# Editing a nanobody against an MxaD family protein

The target is an MxaD family protein from a Cellvibrionales bacterium.

Target sequence: MVELTVIRNISASIDTVWAVLDDYGNLSWIPGADNVEVIGEGVGMTRRLHMPGLDSPIDETLTAKDIAAKTFSYTIPKNAVIPFDDYNATVSVTGDGGSATVNWYCSFDQGDVPEADAKSMIEGSYTMMLDALADKLEA

Starting nanobody, numbered sequentially along the chain: QVQLVESGGGLVQAGDSLRLSCAASGRTVIPFAQGWFRQAPGKERERVASIRYTGDRVDYADSVKGRFTISRDNAKRTLYLQMNTLKPEDTAVYYCAAMFIHPMEYWGQGTQVTVSS

Binding has not been measured; every structure and outcome here is a computer prediction.

## 1. R27→G/I101→R/Y106→A

Q: How does R27→G/I101→R/Y106→A compare in affinity with the starting nanobody, our first incumbent?

A: It is predicted to fall short. In CDR3, I101 lies against target I76, I82, Y87, I122 and S125. Arginine there pairs with target E60 but also nears the positive target R47. Meanwhile, R27 loses its salt bridge to target D131, and positions 27 and 106 both let go of target M128. Any of these changes could contribute.

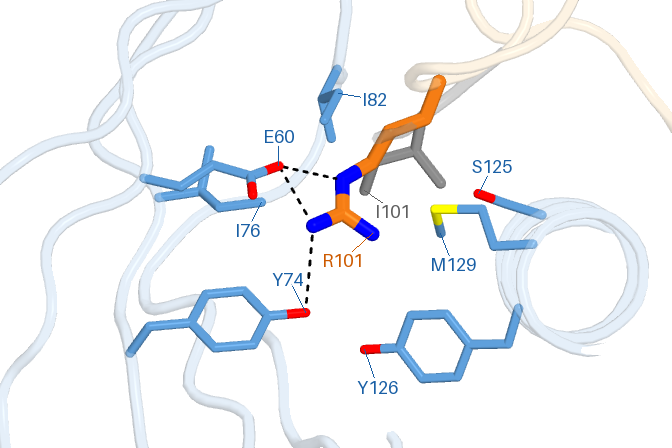
I101→R, with the old side chain gray, the new one orange, and target residues including E60, Y74 and I82 blue. Throughout, dashed lines are the polar contacts of just the one model drawn; the text follows the consensus of the predictions, so the two can differ.

## 2. P31→R/Y53→G/P103→R

Q: Is P31→R/Y53→G/P103→R a gain, a loss or a wash?

A: A large predicted loss. The complex cannot be modelled reliably, so only the old contacts offer clues. Y53 in CDR2 hydrogen-bonds to target D117, P103 sits against target A33, L49 and M51, and binder P31 grazes target M121. Removing a ring while adding two bulky charges may spoil this fit.

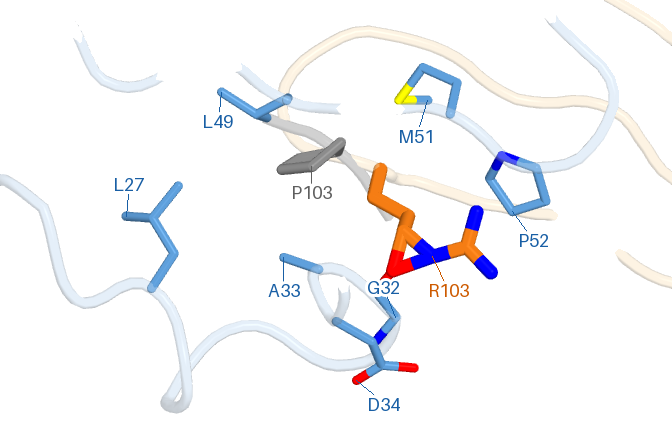
P103→R near target A33, L49 and M51.

## 3. F100→V/E105→V

Q: Does F100→V/E105→V help or hurt?

A: Neither, by prediction, so the incumbent stays. V100 keeps the contact with target M128 and adds S125, while V105 keeps target P52 but loses M51. Neither the ring nor the charge seems essential.

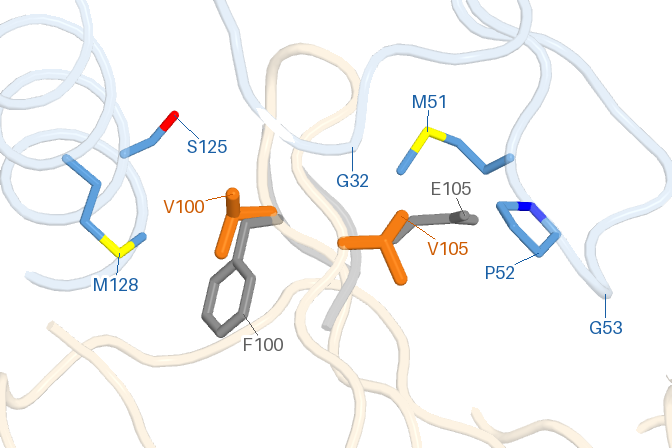
F100→V/E105→V near target M51, P52, S125 and M128.

## 4. F100→M/Y106→F

Q: Is F100→M/Y106→F worth making?

A: Not for binding; no change is expected. Both new side chains still rest on target M128, suggesting that different nonpolar groups can cover this methionine.

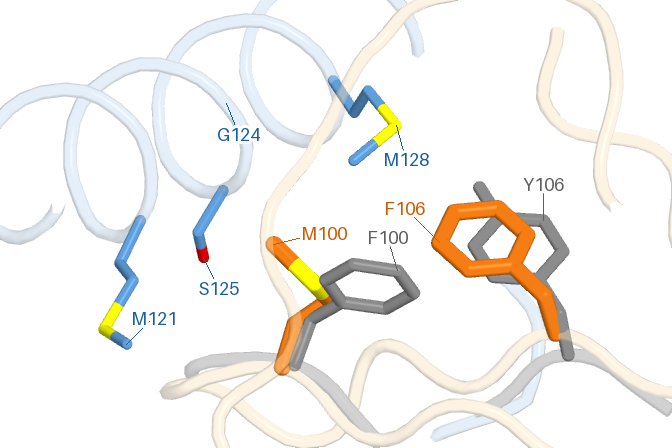
F100→M/Y106→F near target S125 and M128.

## 5. H102→N

Q: Does H102→N leave binding better or worse?

A: Neither; predicted binding is about equal. Histidine hydrogen-bonds to target E60 and Y74 and touches W104, Y126 and M129, whereas asparagine keeps only M129. Those bonds may barely repay the cost of taking polar groups out of water.

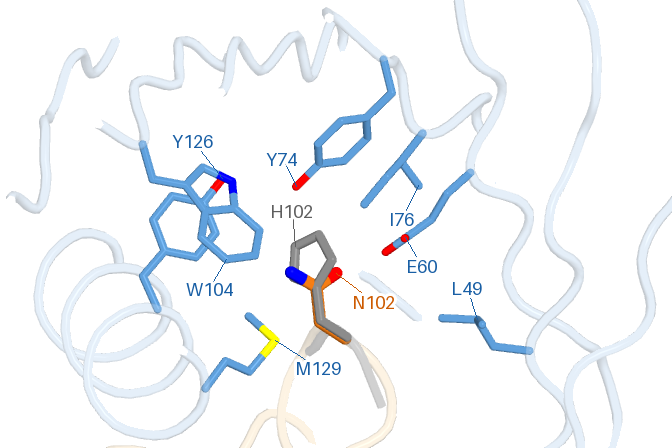
H102→N near target E60, Y74, W104 and M129.

## 6. A33→V/F100→Y/I101→L

Q: How does A33→V/F100→Y/I101→L measure up against the incumbent?

A: It is predicted to outperform the incumbent and replaces it. V33 in CDR1 rests on target L54, which alanine only brushes, and Y100 stays on target M128. L101 keeps target I82, trades other nonpolar neighbours for Y126, and forms a backbone hydrogen bond to target S125. A closer fit is plausible, although no single edit can claim the gain.

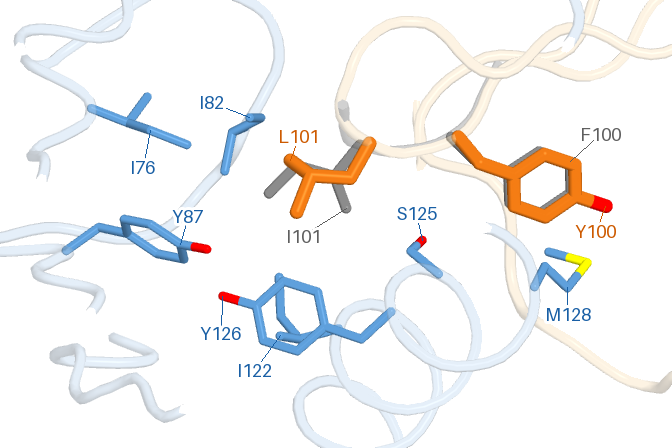
F100→Y/I101→L near target I82, S125, Y126 and M128.

## 7. S50→A/Y53→F/L101→I

Q: A quick check on S50→A/Y53→F/L101→I: gain, loss or wash?

A: A predicted loss. F53 still touches target V113 and M121 but lacks the hydroxyl that bonds to D117. I101 gives up leucine's packing with target I82 and Y126 and its bond to S125. Position 50 makes little contact either way, so the other two edits are the likelier causes.

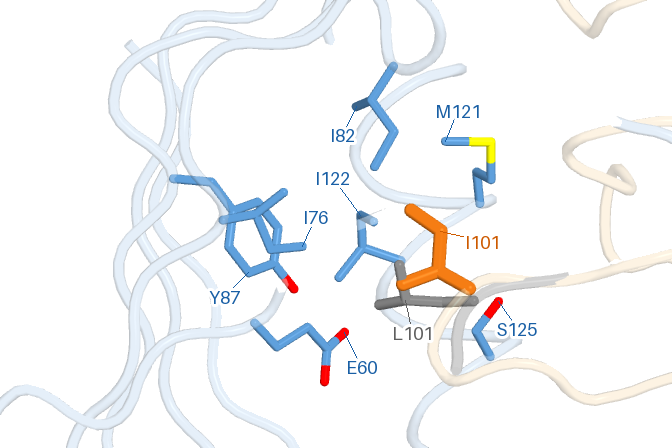
L101→I near target I82, I122 and S125.

## 8. R27→Y/L101→T

Q: Will R27→Y/L101→T help or hurt?

A: It hurts predicted binding badly. Y27 stays on target M128 but replaces the salt bridge to D131 with a hydrogen bond. The smaller, polar T101 touches only target S125, leaving I82 and Y126. Lost charge pairing and lost hydrophobic burial may both matter.

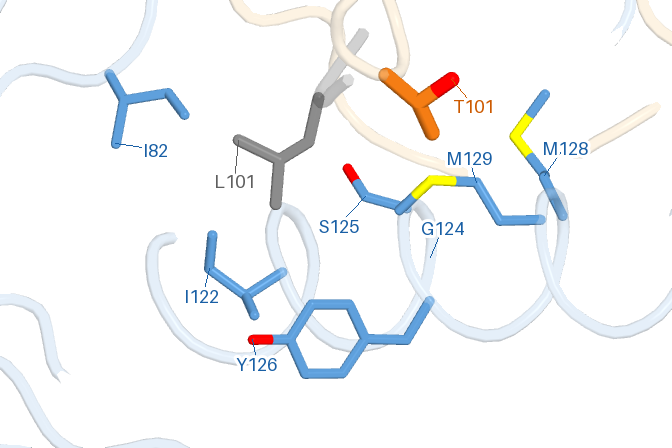
L101→T near target I82, S125 and Y126.

## 9. H102→G

Q: Consider H102→G. Is it worth it?

A: Not for binding, which is expected to stay level. Glycine gives up the hydrogen bonds to target E60 and Y74 and only skims its surroundings. As design 5 also suggests, a well-connected side chain can be dispensable.

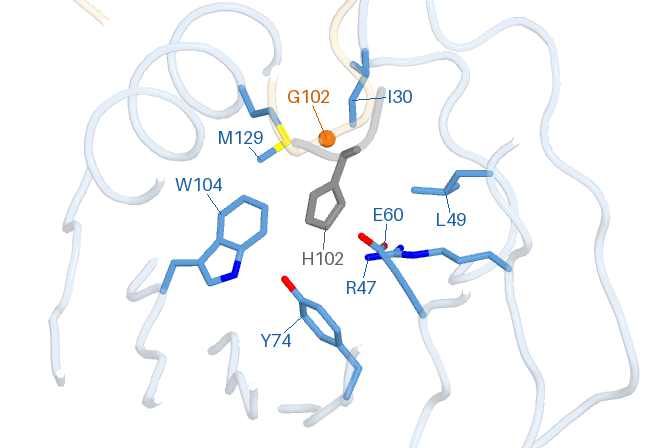
H102→G near target E60, Y74 and W104.

## 10. M104→L

Q: With M104→L, does the nanobody bind better or worse?

A: Better, by prediction, making this the incumbent. Leucine touches the same target residues as methionine: I30, P31, S125, M128 and M129. These contacts do not explain the gain, though a less flexible side chain may cost less to hold in place. Elsewhere, binder F32 and V33 pick up target V81, while H102 loses its bond to target Y74.

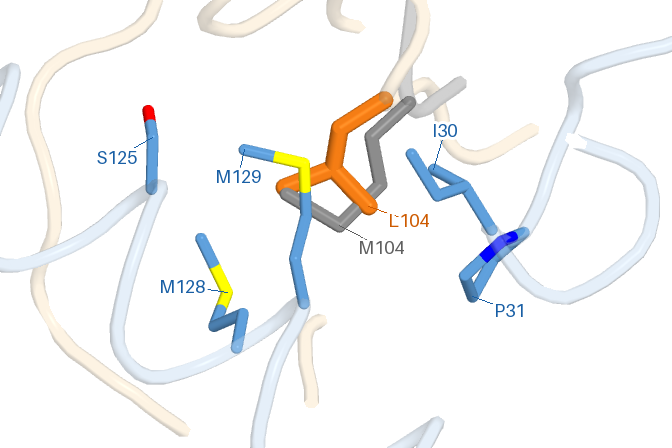
M104→L near target I30, P31, M128 and M129.

## 11. V33→A/L104→F/Y106→L

Q: How does the affinity of V33→A/L104→F/Y106→L compare with the incumbent's?

A: It falls short in the prediction. Shortening V33 loses target V81, and L106 drops tyrosine's contact with target P31. The bulkier F104 keeps leucine's partners except target S125. Thinner packing may be responsible, but the three effects cannot be separated.

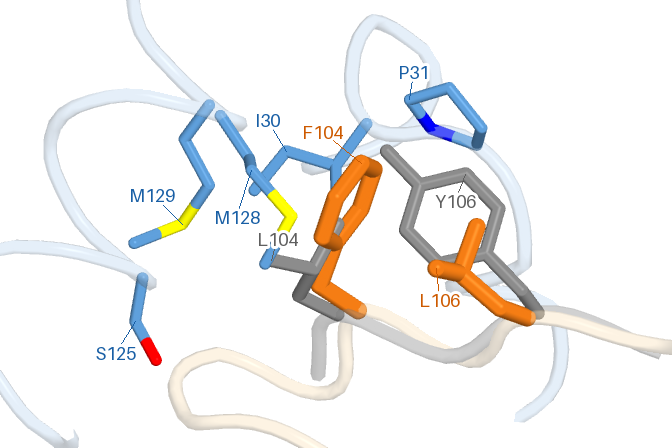
L104→F/Y106→L near target I30, P31 and M128.

## 12. V29→S/F32→L/H102→G

Q: Gain, loss or wash for V29→S/F32→L/H102→G?

A: A predicted wash. L32 keeps target V81, I82 and M121 but loses P83, F84 and I122, and G102 makes only glancing contact. S29 leaves target M128 and hydrogen-bonds to the backbone of target S120. The changes may offset one another, or each may be small.

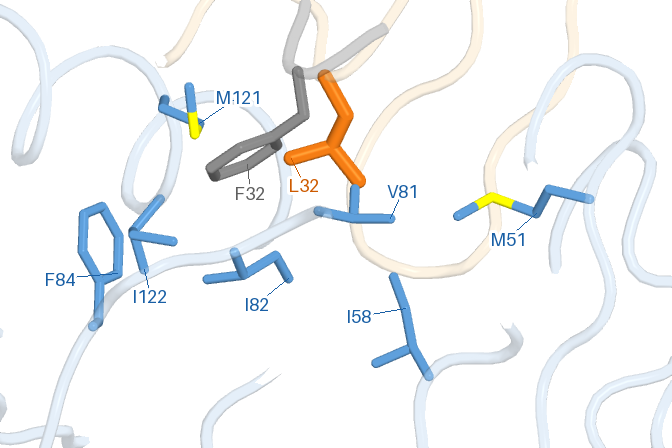
F32→L near target V81, I82, F84 and M121.

## 13. T54→A

Q: Does T54→A help or hurt binding?

A: Neither, as modelled, and the incumbent stands. This CDR2 threonine has no stable contact with the target. Alanine touches target P83, apparently too lightly to matter.

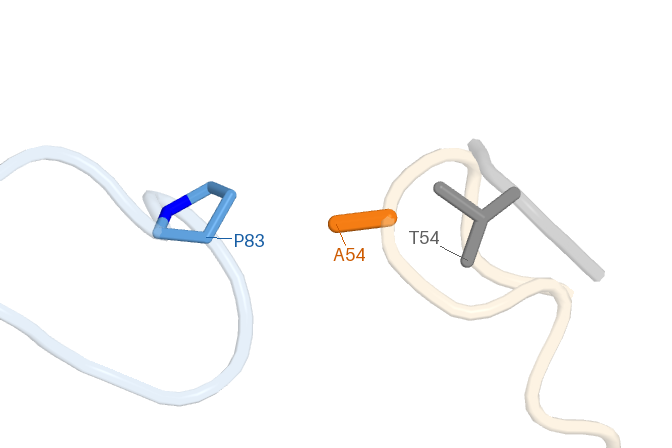
T54→A near target P83.

## 14. M99→Y

Q: Would M99→Y be worthwhile?

A: Probably not; binding is predicted to fall. In CDR3, M99 lies against target M51 and G53. Tyrosine touches target M51, P52 and L54 and bonds to the P52 backbone. However, binder F37 loses target P52, and H102 loses target M51 and I58, so the ring may gain its contacts at its neighbours' expense.

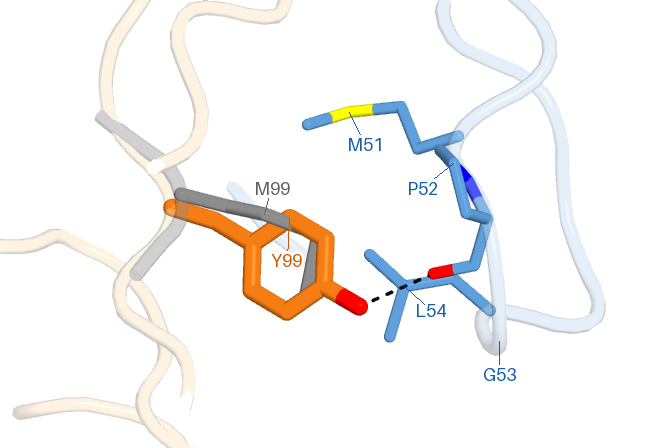
M99→Y near target M51, P52, G53 and L54.

## 15. T54→A/P103→G

Q: Does T54→A/P103→G leave binding better or worse than the incumbent's?

A: Better in the prediction, and both edits carry forward. G103 exchanges proline's packing against target L27, I30, A33 and L49 for a hydrogen bond between its own backbone and that of target A33. A54 makes no lasting contact and is neutral alone in design 13. That points to glycine, whose flexibility may let CDR3 settle against the target loop.

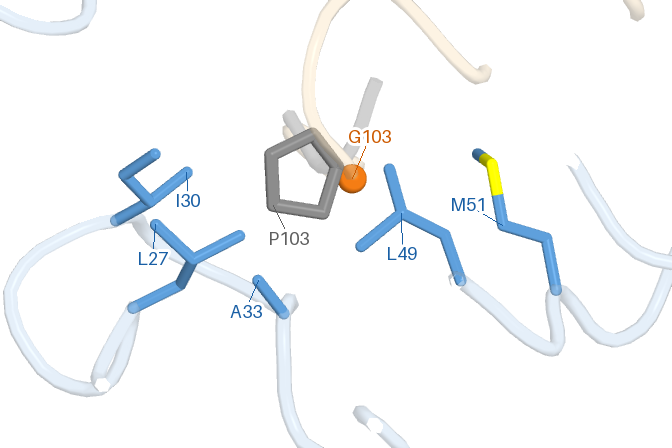
P103→G near target L27, I30, A33 and L49.

## 16. R27→A/R52→S/Y100→K

Q: Does R27→A/R52→S/Y100→K come out as a gain, a loss or a wash?

A: A large predicted loss. A27 gives up target M128 and the D131 salt bridge, and S52 loses arginine's contact with target V81. K100 touches target S125 and M128 but brings a charge to a position that otherwise holds uncharged residues. All three could contribute.

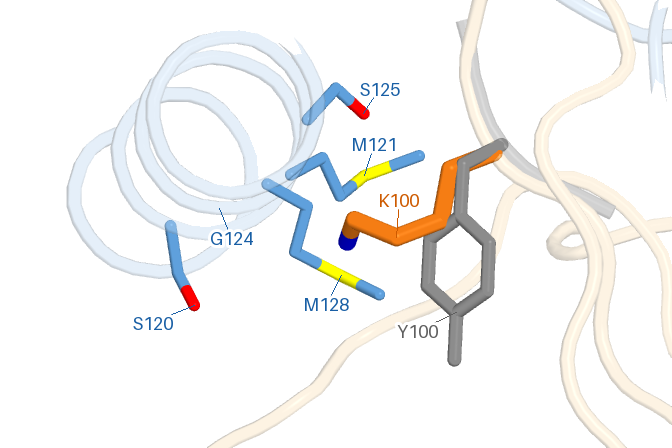
Y100→K near target S125 and M128.

## What this target wants

Design 15 is the best overall, with predicted binding far better than the starting nanobody's. It carries A33→V/T54→A/F100→Y/I101→L/P103→G/M104→L.

Final sequence: QVQLVESGGGLVQAGDSLRLSCAASGRTVIPFVQGWFRQAPGKERERVASIRYAGDRVDYADSVKGRFTISRDNAKRTLYLQMNTLKPEDTAVYYCAAMYLHGLEYWGQGTQVTVSS

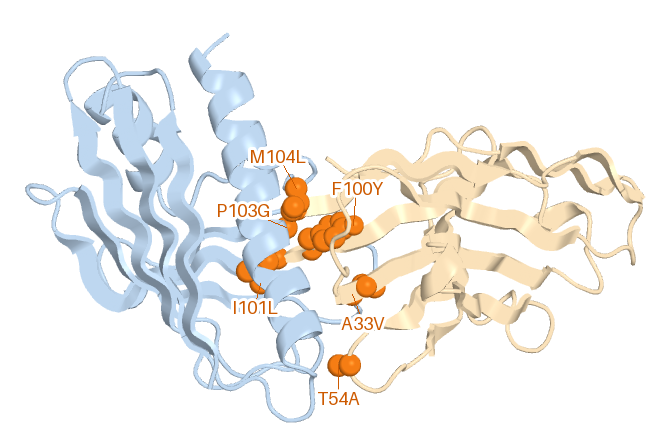
The final complex, with the target pale blue, the binder pale orange, and side chains that differ from the start as orange spheres.

The predictions favor a largely hydrophobic CDR3 with well-matched shapes. L104 meets target I30, P31, M128 and M129, while G103 allows a backbone bond to target A33. L101, against target Y87, I122 and Y126, also appears favored, as does binder V33, although neither is tested alone.

Around that core, they favor keeping R27 to pair with target D131, Y53 to bond with target D117, M99 along the target's M51–G53 loop, and an aromatic residue at 106. Binder position 100 accepts several uncharged side chains, and 54 and 102 tolerate smaller ones.

The predictions argue against tyrosine at 99. On the evidence of combined edits, they also disfavor charged or polar residues at 101, positive charges at 100 or 103, and removing the polar partners of target D117 and D131.